Fitting an antibody to a VOC family protein

An arginine sits on a strand of this target, a VOC family protein from Stappiaceae, just ahead of a threonine and three serines. An acidic loop and a polar helix complete the site.

The target sequence, possibly a single domain: MTSAIRLRLDTLEIPVSDLQTSRNWYQTVFGVRTSSSDENHCQMAAEENDGPGVKFLLVQTESGQSLGFKNSSTDVDHSFADMEVDDLDGFYAALKDKGIKVPDLEEPKYDWAPKGFALQDPDGNRFGIFSFRKD

The starting antibody Fv: VH: EVQLQQSGPELVQPGASVKISCKTSGYTFTNFDIHWVKQSHGKSLEWIGGINPGTGSTSYKQSFKDKATLTVDKSSSTAYMELNSLTSEDSAVYYCATGDPLYWGQGTLVTVSA VL: DILLTQSPAILSVSPGERVSFSCRASQSVKESLHWFQQRINGSPRLLIEYAHLSVSGIPSRFSGSGSGTDFTLTINSVESEDIADYYCQQTNSKPYTFGSGTKLEIK

Predicted structure:
């Protein structure tokens, strides 16, 4: 008999050009705090069990690197990670109140698509933020 | 609510060892480093070292490498610091703290009697 | 090791006055400089993190500024409960280090 192998996403590694700027952005946006750091790395995690389920490892490197991609066939920008939030409108409003750059909220184009928006960190690392439709 | 509860005061003889506990609650223990800090009478705070509770990896200020040993018990969400070969210069209040010193324990007074 | 020099050692002010605490680092710590309050018989309490970021539950009269080597903690209108020792700490590089503290007294 063999033991079941459990695999889960633990940490997202994020290329950043300035650790202090990005640390502040990730704390403001995701409510995560520094859990460990050195001169070129900053690991961040949620304090409470209801925060993001993954850790972020910010890795200082040359500017111009970012996560996400453009589909060369459709010219559509894609996020490297999608994050669910219980209250999309509340989260969006909170980001605007904090002066975080966000795009306009748009209605989903298709009835199967969740409500959401794209979010970019200071280096252009692209996240999708969404809620399942409950209303 | 995040809490760090340290073990009670210690009165010990020179040459003895002491092990201070720091029980945590209110957060995921393995997500944040635990740091230990010494505060001597009439002196500022001095970082002793830190431990990653997930991996057990440690770092120490050089002056404490042969004095302090940091460990964790993940099953009880408790961090420990053992101080060995105690002298009167080790008499101090010792704090545990989590993260980049976000939350602090109440401190543990260690008194080394002559 | 990065030396943090706090000045003055003692500040004595009247209630309602504005007071500023200085912390100078022997080399750049960027913005990895944090301020703590310690009341008599108490544990340190984080007031300001990363030079200027507010901490939940801390009164708005506390603010921080600076980067690199020169940092300031300011209390805009001192209250009697602010009687305490105040410390800066850097976490830019290990070993982490603390300033020697500034004692705030109320006249």
């Amino acid at each position: 008999m063999t033991s079941a192998i459990r695999l889960r996403l633990d940490t997202l590694e994020i290329p950043v050009s300035d650790l202090q700027t990005s640390r502040n952005w990730y704390q403001t946006v995701f409510g995560v705090r520094t859990s460990s750091s050195d001169e070129n790395h900053c690991q961040m995690a949620a304090e409470e069990n209801d925060g993001p389920g993954v850790k972020f490892l910010l890795v200082q490197t040359e500017s111009g690197q970012s996560l996400g991609f453009k589909n060369s066939s459709t010219d559509v920008d894609h996020s490297f990670a999608d994050m669910e939030v219980d209250d999309l409108d509340g989260f969006y409003a909170a980001l605007k109140d904090k002066g975080i750059k966000v795009p306009d909220l748009e209605e989903p184009k298709y009835d199967w698509a969740p409500k959401g928006f794209a979010l970019q960190d200071p280096d252009g690392n692209r996240f999708g933020i969404f809620s399942f439709r409950k209303d | 609510e995040v809490q760090l509860q340290q073990s009670g005061p210690e009165l010990v003889q020179p040459g003895a060892s002491v092990k201070i506990s720091c029980k945590t609650s209110g957060y995921t223990f393995t997500n944040f480093d635990i740091h230990w800090v010494k505060q001597s009478h009439g002196k500022s705070l001095e970082w002793i070292g830190g431990i990653n509770p997930g991996t057990g990896s440690t770092s120490y200020k050089q002056s404490f490498k042969d004095k302090a040993t940091l460990t964790v018990d993940k099953s009880s969400s408790t961090a420990y610091m053992e101080l060995n070969s105690l002298t009167s210069e080790d008499s101090a209040v010792y704090y545990c703290a989590t993260g980049d010193p976000l939350y602090w324990g109440q401190g543990t007074l260690v008194t080394v009697s002559a | 090791d990065i030396l943090l020099t706090q000045s003055p050692a003692i500040l004595s002010v009247s209630p309602g006055e504005r007071v500023s605490f200085s912390c100078r680092a022997s080399q750049s710590v960027k913005e990895s400089l944090h301020w703590f309050q310690q009341r008599i018989n108490g544990s340190p309490r984080l007031l300001i993190e990363y030079a200027h970021l507010s901490v939940s539950g801390i009164p708005s009269r506390f603010s921080g500024s600076g980067s690199g080597t020169d940092f300031t903690l300011t209390i805009n209108s001192v209250e009697s409960e602010d009687i305490a020792d105040y410390y800066c700490q850097q976490t830019n590089s290990k070993p982490y280090t603390f300033g020697s503290g500034t004692k705030l007294e109320i006249k």

HC and LC mark the antibody's heavy and light chains, numbered sequentially along each. Every structure and outcome here is computational, with a model's assessment of the interface standing in for an assay. Each variant is compared with the parent, the best design so far. The first parent has no reliable docked pose.

What do HC G99→S, L102→A and Y103→W, with LC L53→Y, do to the complex? Prediction: nothing notable. Three changes in CDR-H3 and one in CDR-L2 leave the pose unresolved, and the parent stays.

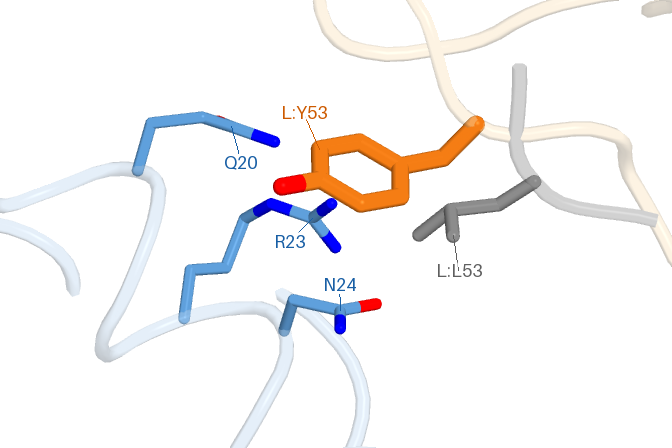
LC L53→Y near target Q20, R23 and N24, with the old side chain gray, the new one orange and the target blue. In every panel, a dashed line is a polar contact in that particular model; the text follows the consensus of the predictions, so the two can differ.

How would you describe the impact of HC F32→V? Prediction: negative. A small branched side chain replaces an aromatic ring in CDR-H1, but without a settled pose no contact explains the drop.

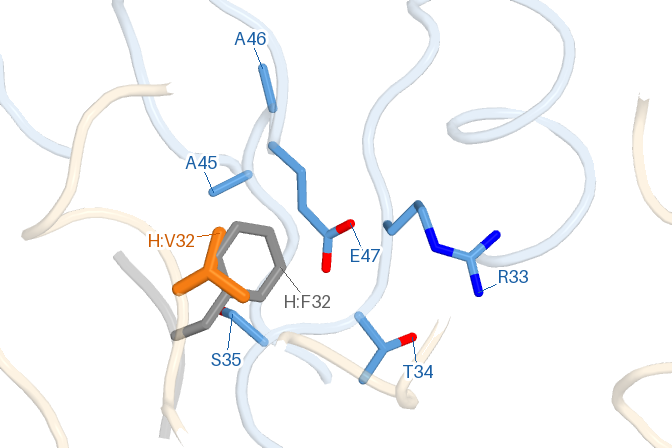
HC F32→V beside target R33–S35 and A45–E47.

If you try HC T28→Q, F32→Y and G99→A with LC S32→D, what would you anticipate? Prediction: a decline. All four side chains grow, across CDR-H1, H3 and L1. Docking remains uncertain, and no single change can be blamed.

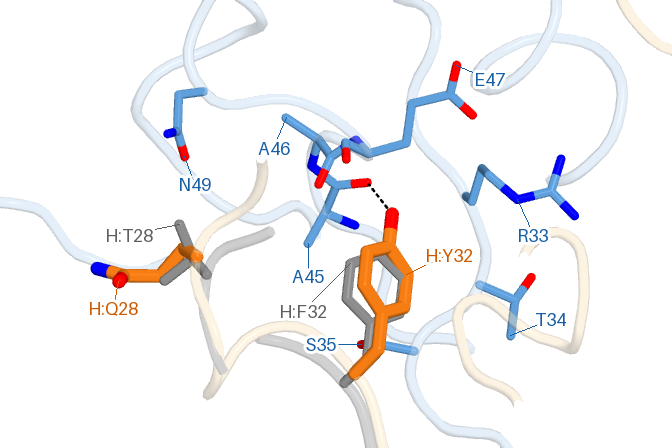
HC F32→Y and T28→Q near target R33–S35, A45–E47 and N49.

How is binding affected by HC G26→K and Y27→H with LC E31→L and E49→W? Prediction: negatively. CDR-H1 gains a positive charge and the LC trades two acids for hydrophobic residues, with no trustworthy pose to show which matters.

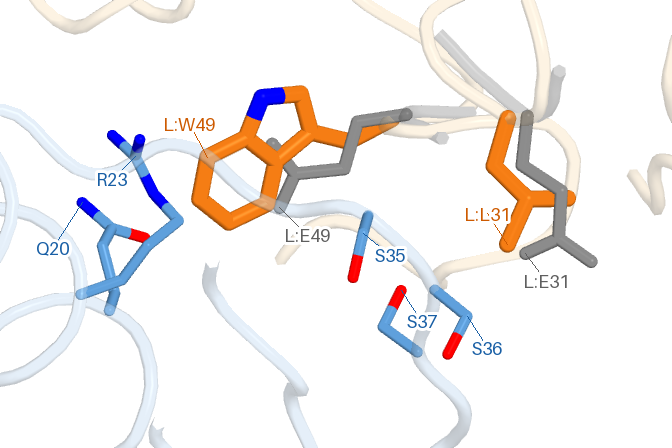
LC E49→W and E31→L with target Q20, R23 and S35–S37, the old binder overlaid on the new pose.

What do HC Y103→G and LC T91→D do to the complex? Prediction: they weaken it. CDR-H3 loses a ring and CDR-L3 gains a charge, though the cause remains unclear.

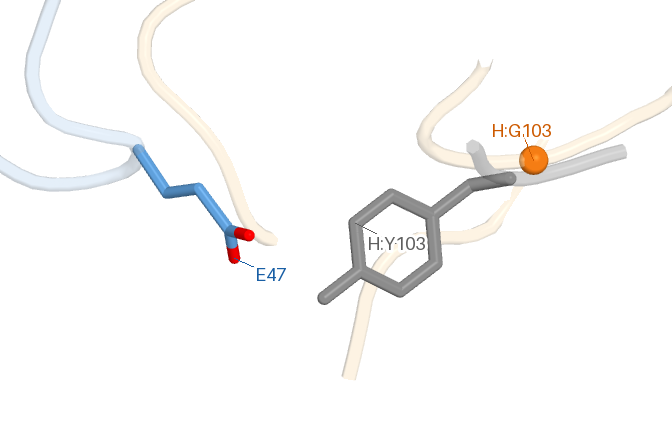
HC Y103→G near target E47.

What is the impact of HC G26→D, G99→L and Y103→V with LC L53→K? Prediction: unfavorable. Two flexible glycines go and two charges arrive, again without dependable contacts to interpret.

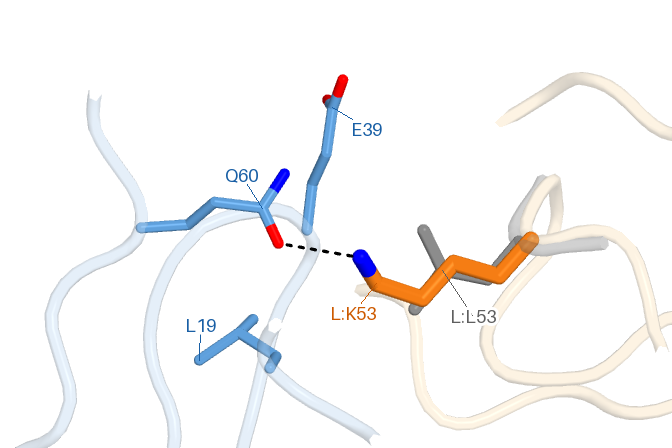
LC L53→K with target L19, E39 and Q60, the old binder overlaid on the new pose.

What would you expect from HC F32→S? Prediction: a decline. Serine and valine each fall short of phenylalanine on their own, suggesting that the ring is useful, although neither docks convincingly.

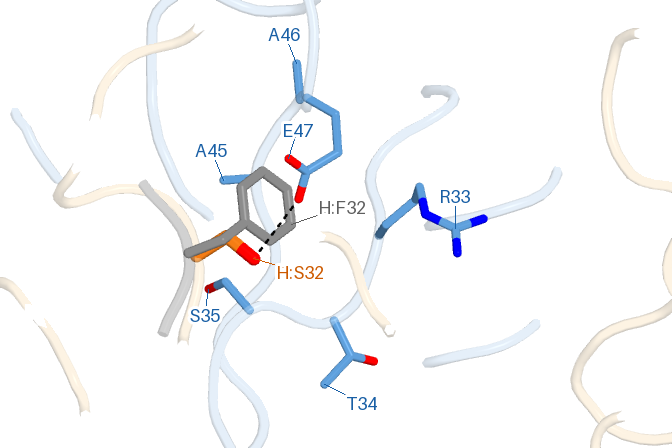
HC F32→S beside target R33–S35 and A45–E47.

How does binding respond to LC K30→I? Prediction: poorly. A long, charged CDR-L1 side chain becomes branched and hydrophobic, and the uncertain pose offers no explanation.

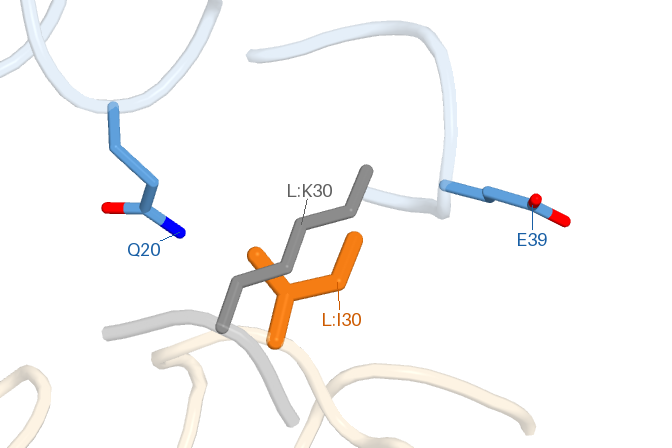
LC K30→I near target Q20 and E39.

What do HC G26→Y and D100→F, with LC E49→G and Y96→D, do to the complex? Prediction: they weaken it. Acids and rings are redistributed over both chains, but no clear pose emerges. The starting design is still the parent.

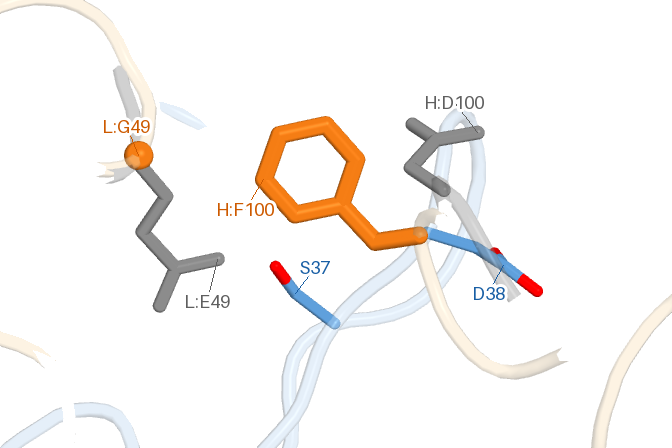
HC D100→F and LC E49→G with target S37 and D38, the old binder overlaid on the new pose.

How would you describe the impact of HC D100→E? Prediction: positive, and a credible pose appears. In CDR-H3, HC E100 forms a backbone-to-backbone hydrogen bond with target T34, rests against T34 and S36, and hydrogen bonds to S37. The extra methylene may help the carboxylate reach this hydroxyl-rich strand. This variant becomes the parent.

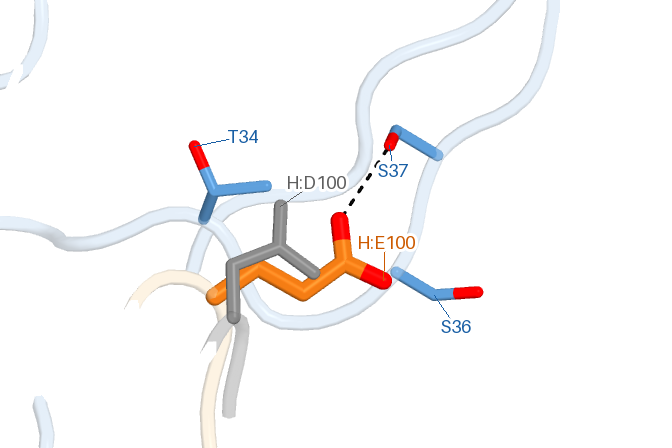
HC D100→E beside target T34, S36 and S37.

If you try LC E49→L, what would you anticipate? Prediction: a steep decline. In the parent, this framework glutamate makes a salt bridge with target R33 and a hydrogen bond to Q27. Leucine can supply neither, and the pose is no longer reliable. The acid appears to be an anchor, so it stays.

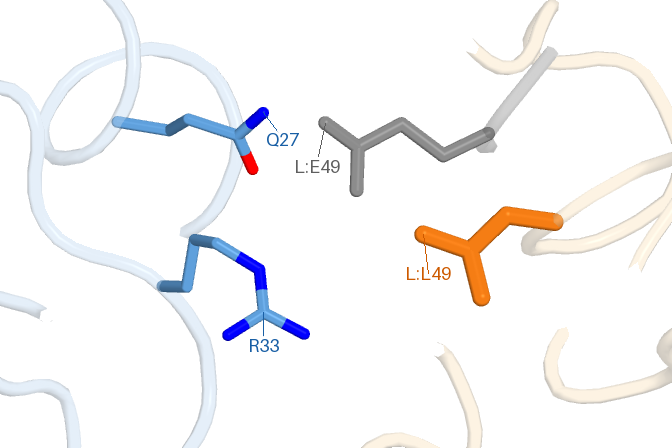
LC E49→L near target Q27 and R33.

How is binding affected by LC E31→N? Prediction: hardly at all. The CDR-L1 glutamate lies against target Q20, bonds to it through the backbone, and also hydrogen bonds to N24. Asparagine loses N24 but still touches and bonds to Q20, so the charge seems dispensable. The parent is unchanged.

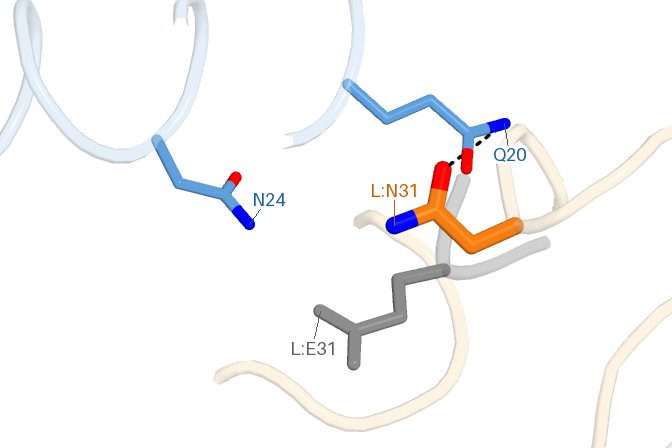
LC E31→N beside target Q20 and N24.

What do HC E100→D and P101→F, with LC E31→Q and L53→N, do to the complex? Prediction: they strengthen it. Back as aspartate, HC 100 gives up target T34, S36 and S37 for packing and a salt bridge with R33, though it sits near the like-charged E47. HC P101 only grazes R33, and F101 has no consistent contact.

LC Q31 loses the glutamate's hydrogen bonds and merely brushes target Q20. In CDR-L2, LC N53 hydrogen bonds to target N24, where leucine just skims R23, N24 and Q27. An amide plausibly suits this polar helix, but the credit cannot be divided. All four changes carry forward.

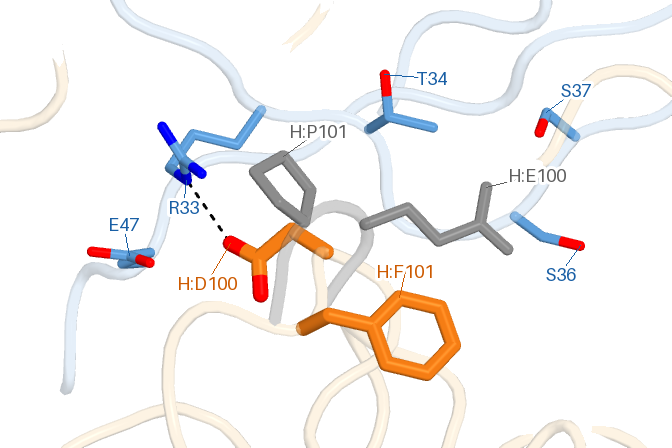
HC E100→D and P101→F near target R33, T34, S36, S37 and E47.

What is the impact of HC G99→A with LC N92→G? Prediction: favorable. Glycine at HC 99 scarcely reaches target T34 and S35, while alanine's methyl packs against S35. In CDR-L3, LC 92 loses its backbone bond with target E39, and elsewhere HC T28 lets go of target E48 and G51. The new packing may help, but these losses leave the gain poorly explained, and HC G99→A also appears in an earlier, weaker combination. Both changes join the parent.

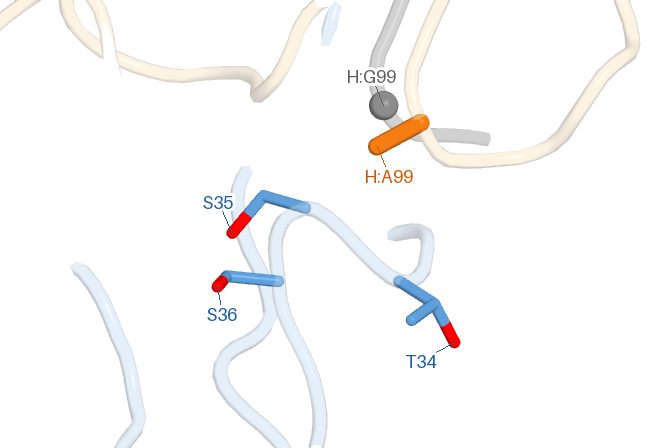
HC G99→A beside target T34, S35 and S36.

What would you expect from HC I34→V? Prediction: an improvement. Neither side chain holds a contact with the target, yet its CDR-H1 neighbors gain several. HC Y27 settles against target E47, HC T28 pairs backbones with E47, and HC N31 bonds to the backbone of target A46. Meanwhile, HC A99 loses its packing on target S35, and HC D100 its packing and salt bridge with R33. One carbon fewer may let CDR-H1 reseat against the acidic loop. The valine is kept.

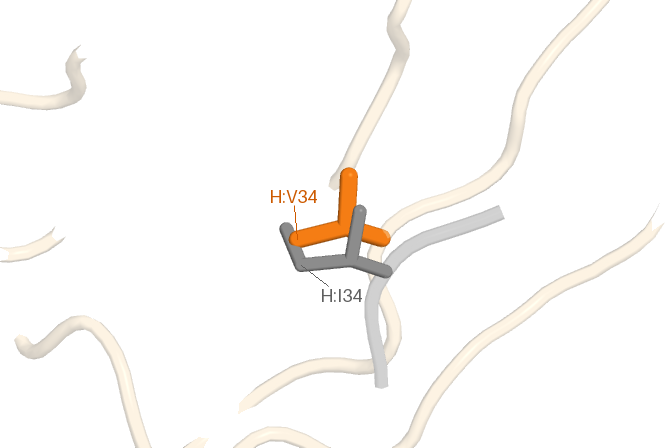
HC I34→V, with no target residue close enough to draw.

How does binding respond to HC D33→T? Prediction: very badly. The CDR-H1 aspartate pairs backbones with target S35, and both touches and hydrogen bonds to S36. Threonine keeps the pairing and adds a bond to the S35 backbone, but loses S36. Farther off, LC V29 and K30 lose target Q20, while LC Q31 gains packing there. A carboxylate is a good partner for a serine hydroxyl, and threonine apparently cannot stand in. The aspartate stays.

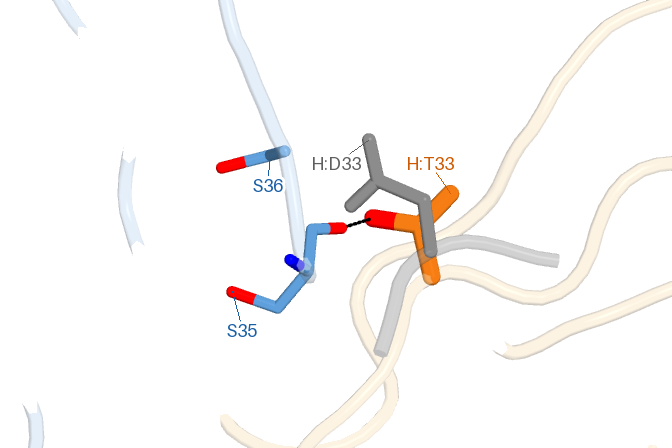
HC D33→T beside target S35 and S36.

What does LC Y96→G do to the complex? Prediction: it weakens it. This CDR-L3 tyrosine only just reaches target S37, and glycine makes no lasting contact. HC Y27 also loses target E47, and LC V29 its backbone bond to Q20. Such distant losses suggest that the ring supports the antibody's overall fit, so the parent stands.

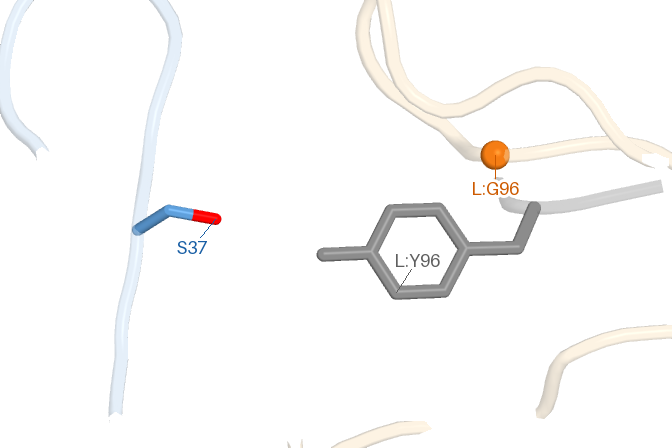
LC Y96→G near target S37.

The best design overall is the HC I34→V variant: VH: EVQLQQSGPELVQPGASVKISCKTSGYTFTNFDVHWVKQSHGKSLEWIGGINPGTGSTSYKQSFKDKATLTVDKSSSTAYMELNSLTSEDSAVYYCATADFLYWGQGTLVTVSA VL: DILLTQSPAILSVSPGERVSFSCRASQSVKQSLHWFQQRINGSPRLLIEYAHNSVSGIPSRFSGSGSGTDFTLTINSVESEDIADYYCQQTGSKPYTFGSGTKLEIK

It differs from the start by HC I34→V, G99→A and P101→F, and LC E31→Q, L53→N and N92→G, with HC 100 back at aspartate. Its predicted binding is far better than the start's, though confidence in the interface is only moderate.

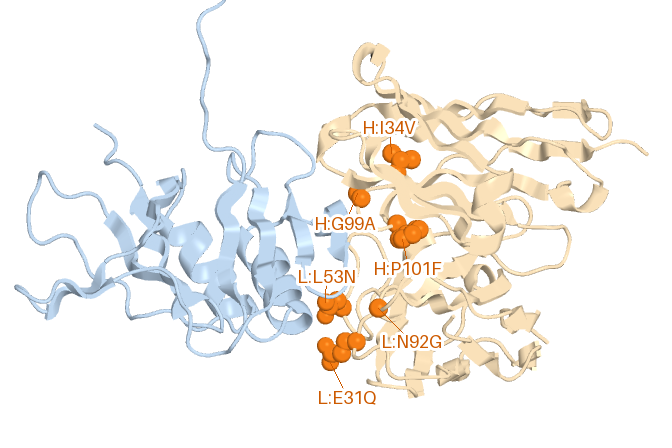
The final complex, with the target pale blue, the binder pale orange and side chains that differ from the start as orange spheres.

So what does this target want? The predictions favor two acids above all: LC E49 facing target R33 and Q27, and HC D33 facing S36 while its backbone pairs with S35. They also favor phenylalanine at HC 32, which in the final model spans target R33–S35 and A45–E47. Aromatic HC Y27 and Y103 meet target E47, HC T28 and N31 bond to that loop's backbone, and HC A99, D100 and L102 line target R33 and T34. On the helix, LC residues 29–32 surround target Q20 with mostly polar contacts, and LC Y50 rests on R23.

Away from the main contacts, the models prefer valine to isoleucine at HC 34 and a retained ring at LC 96. They argue against shrinking HC F32, making LC K30 hydrophobic and, most strongly, swapping either key acid for a neutral side chain.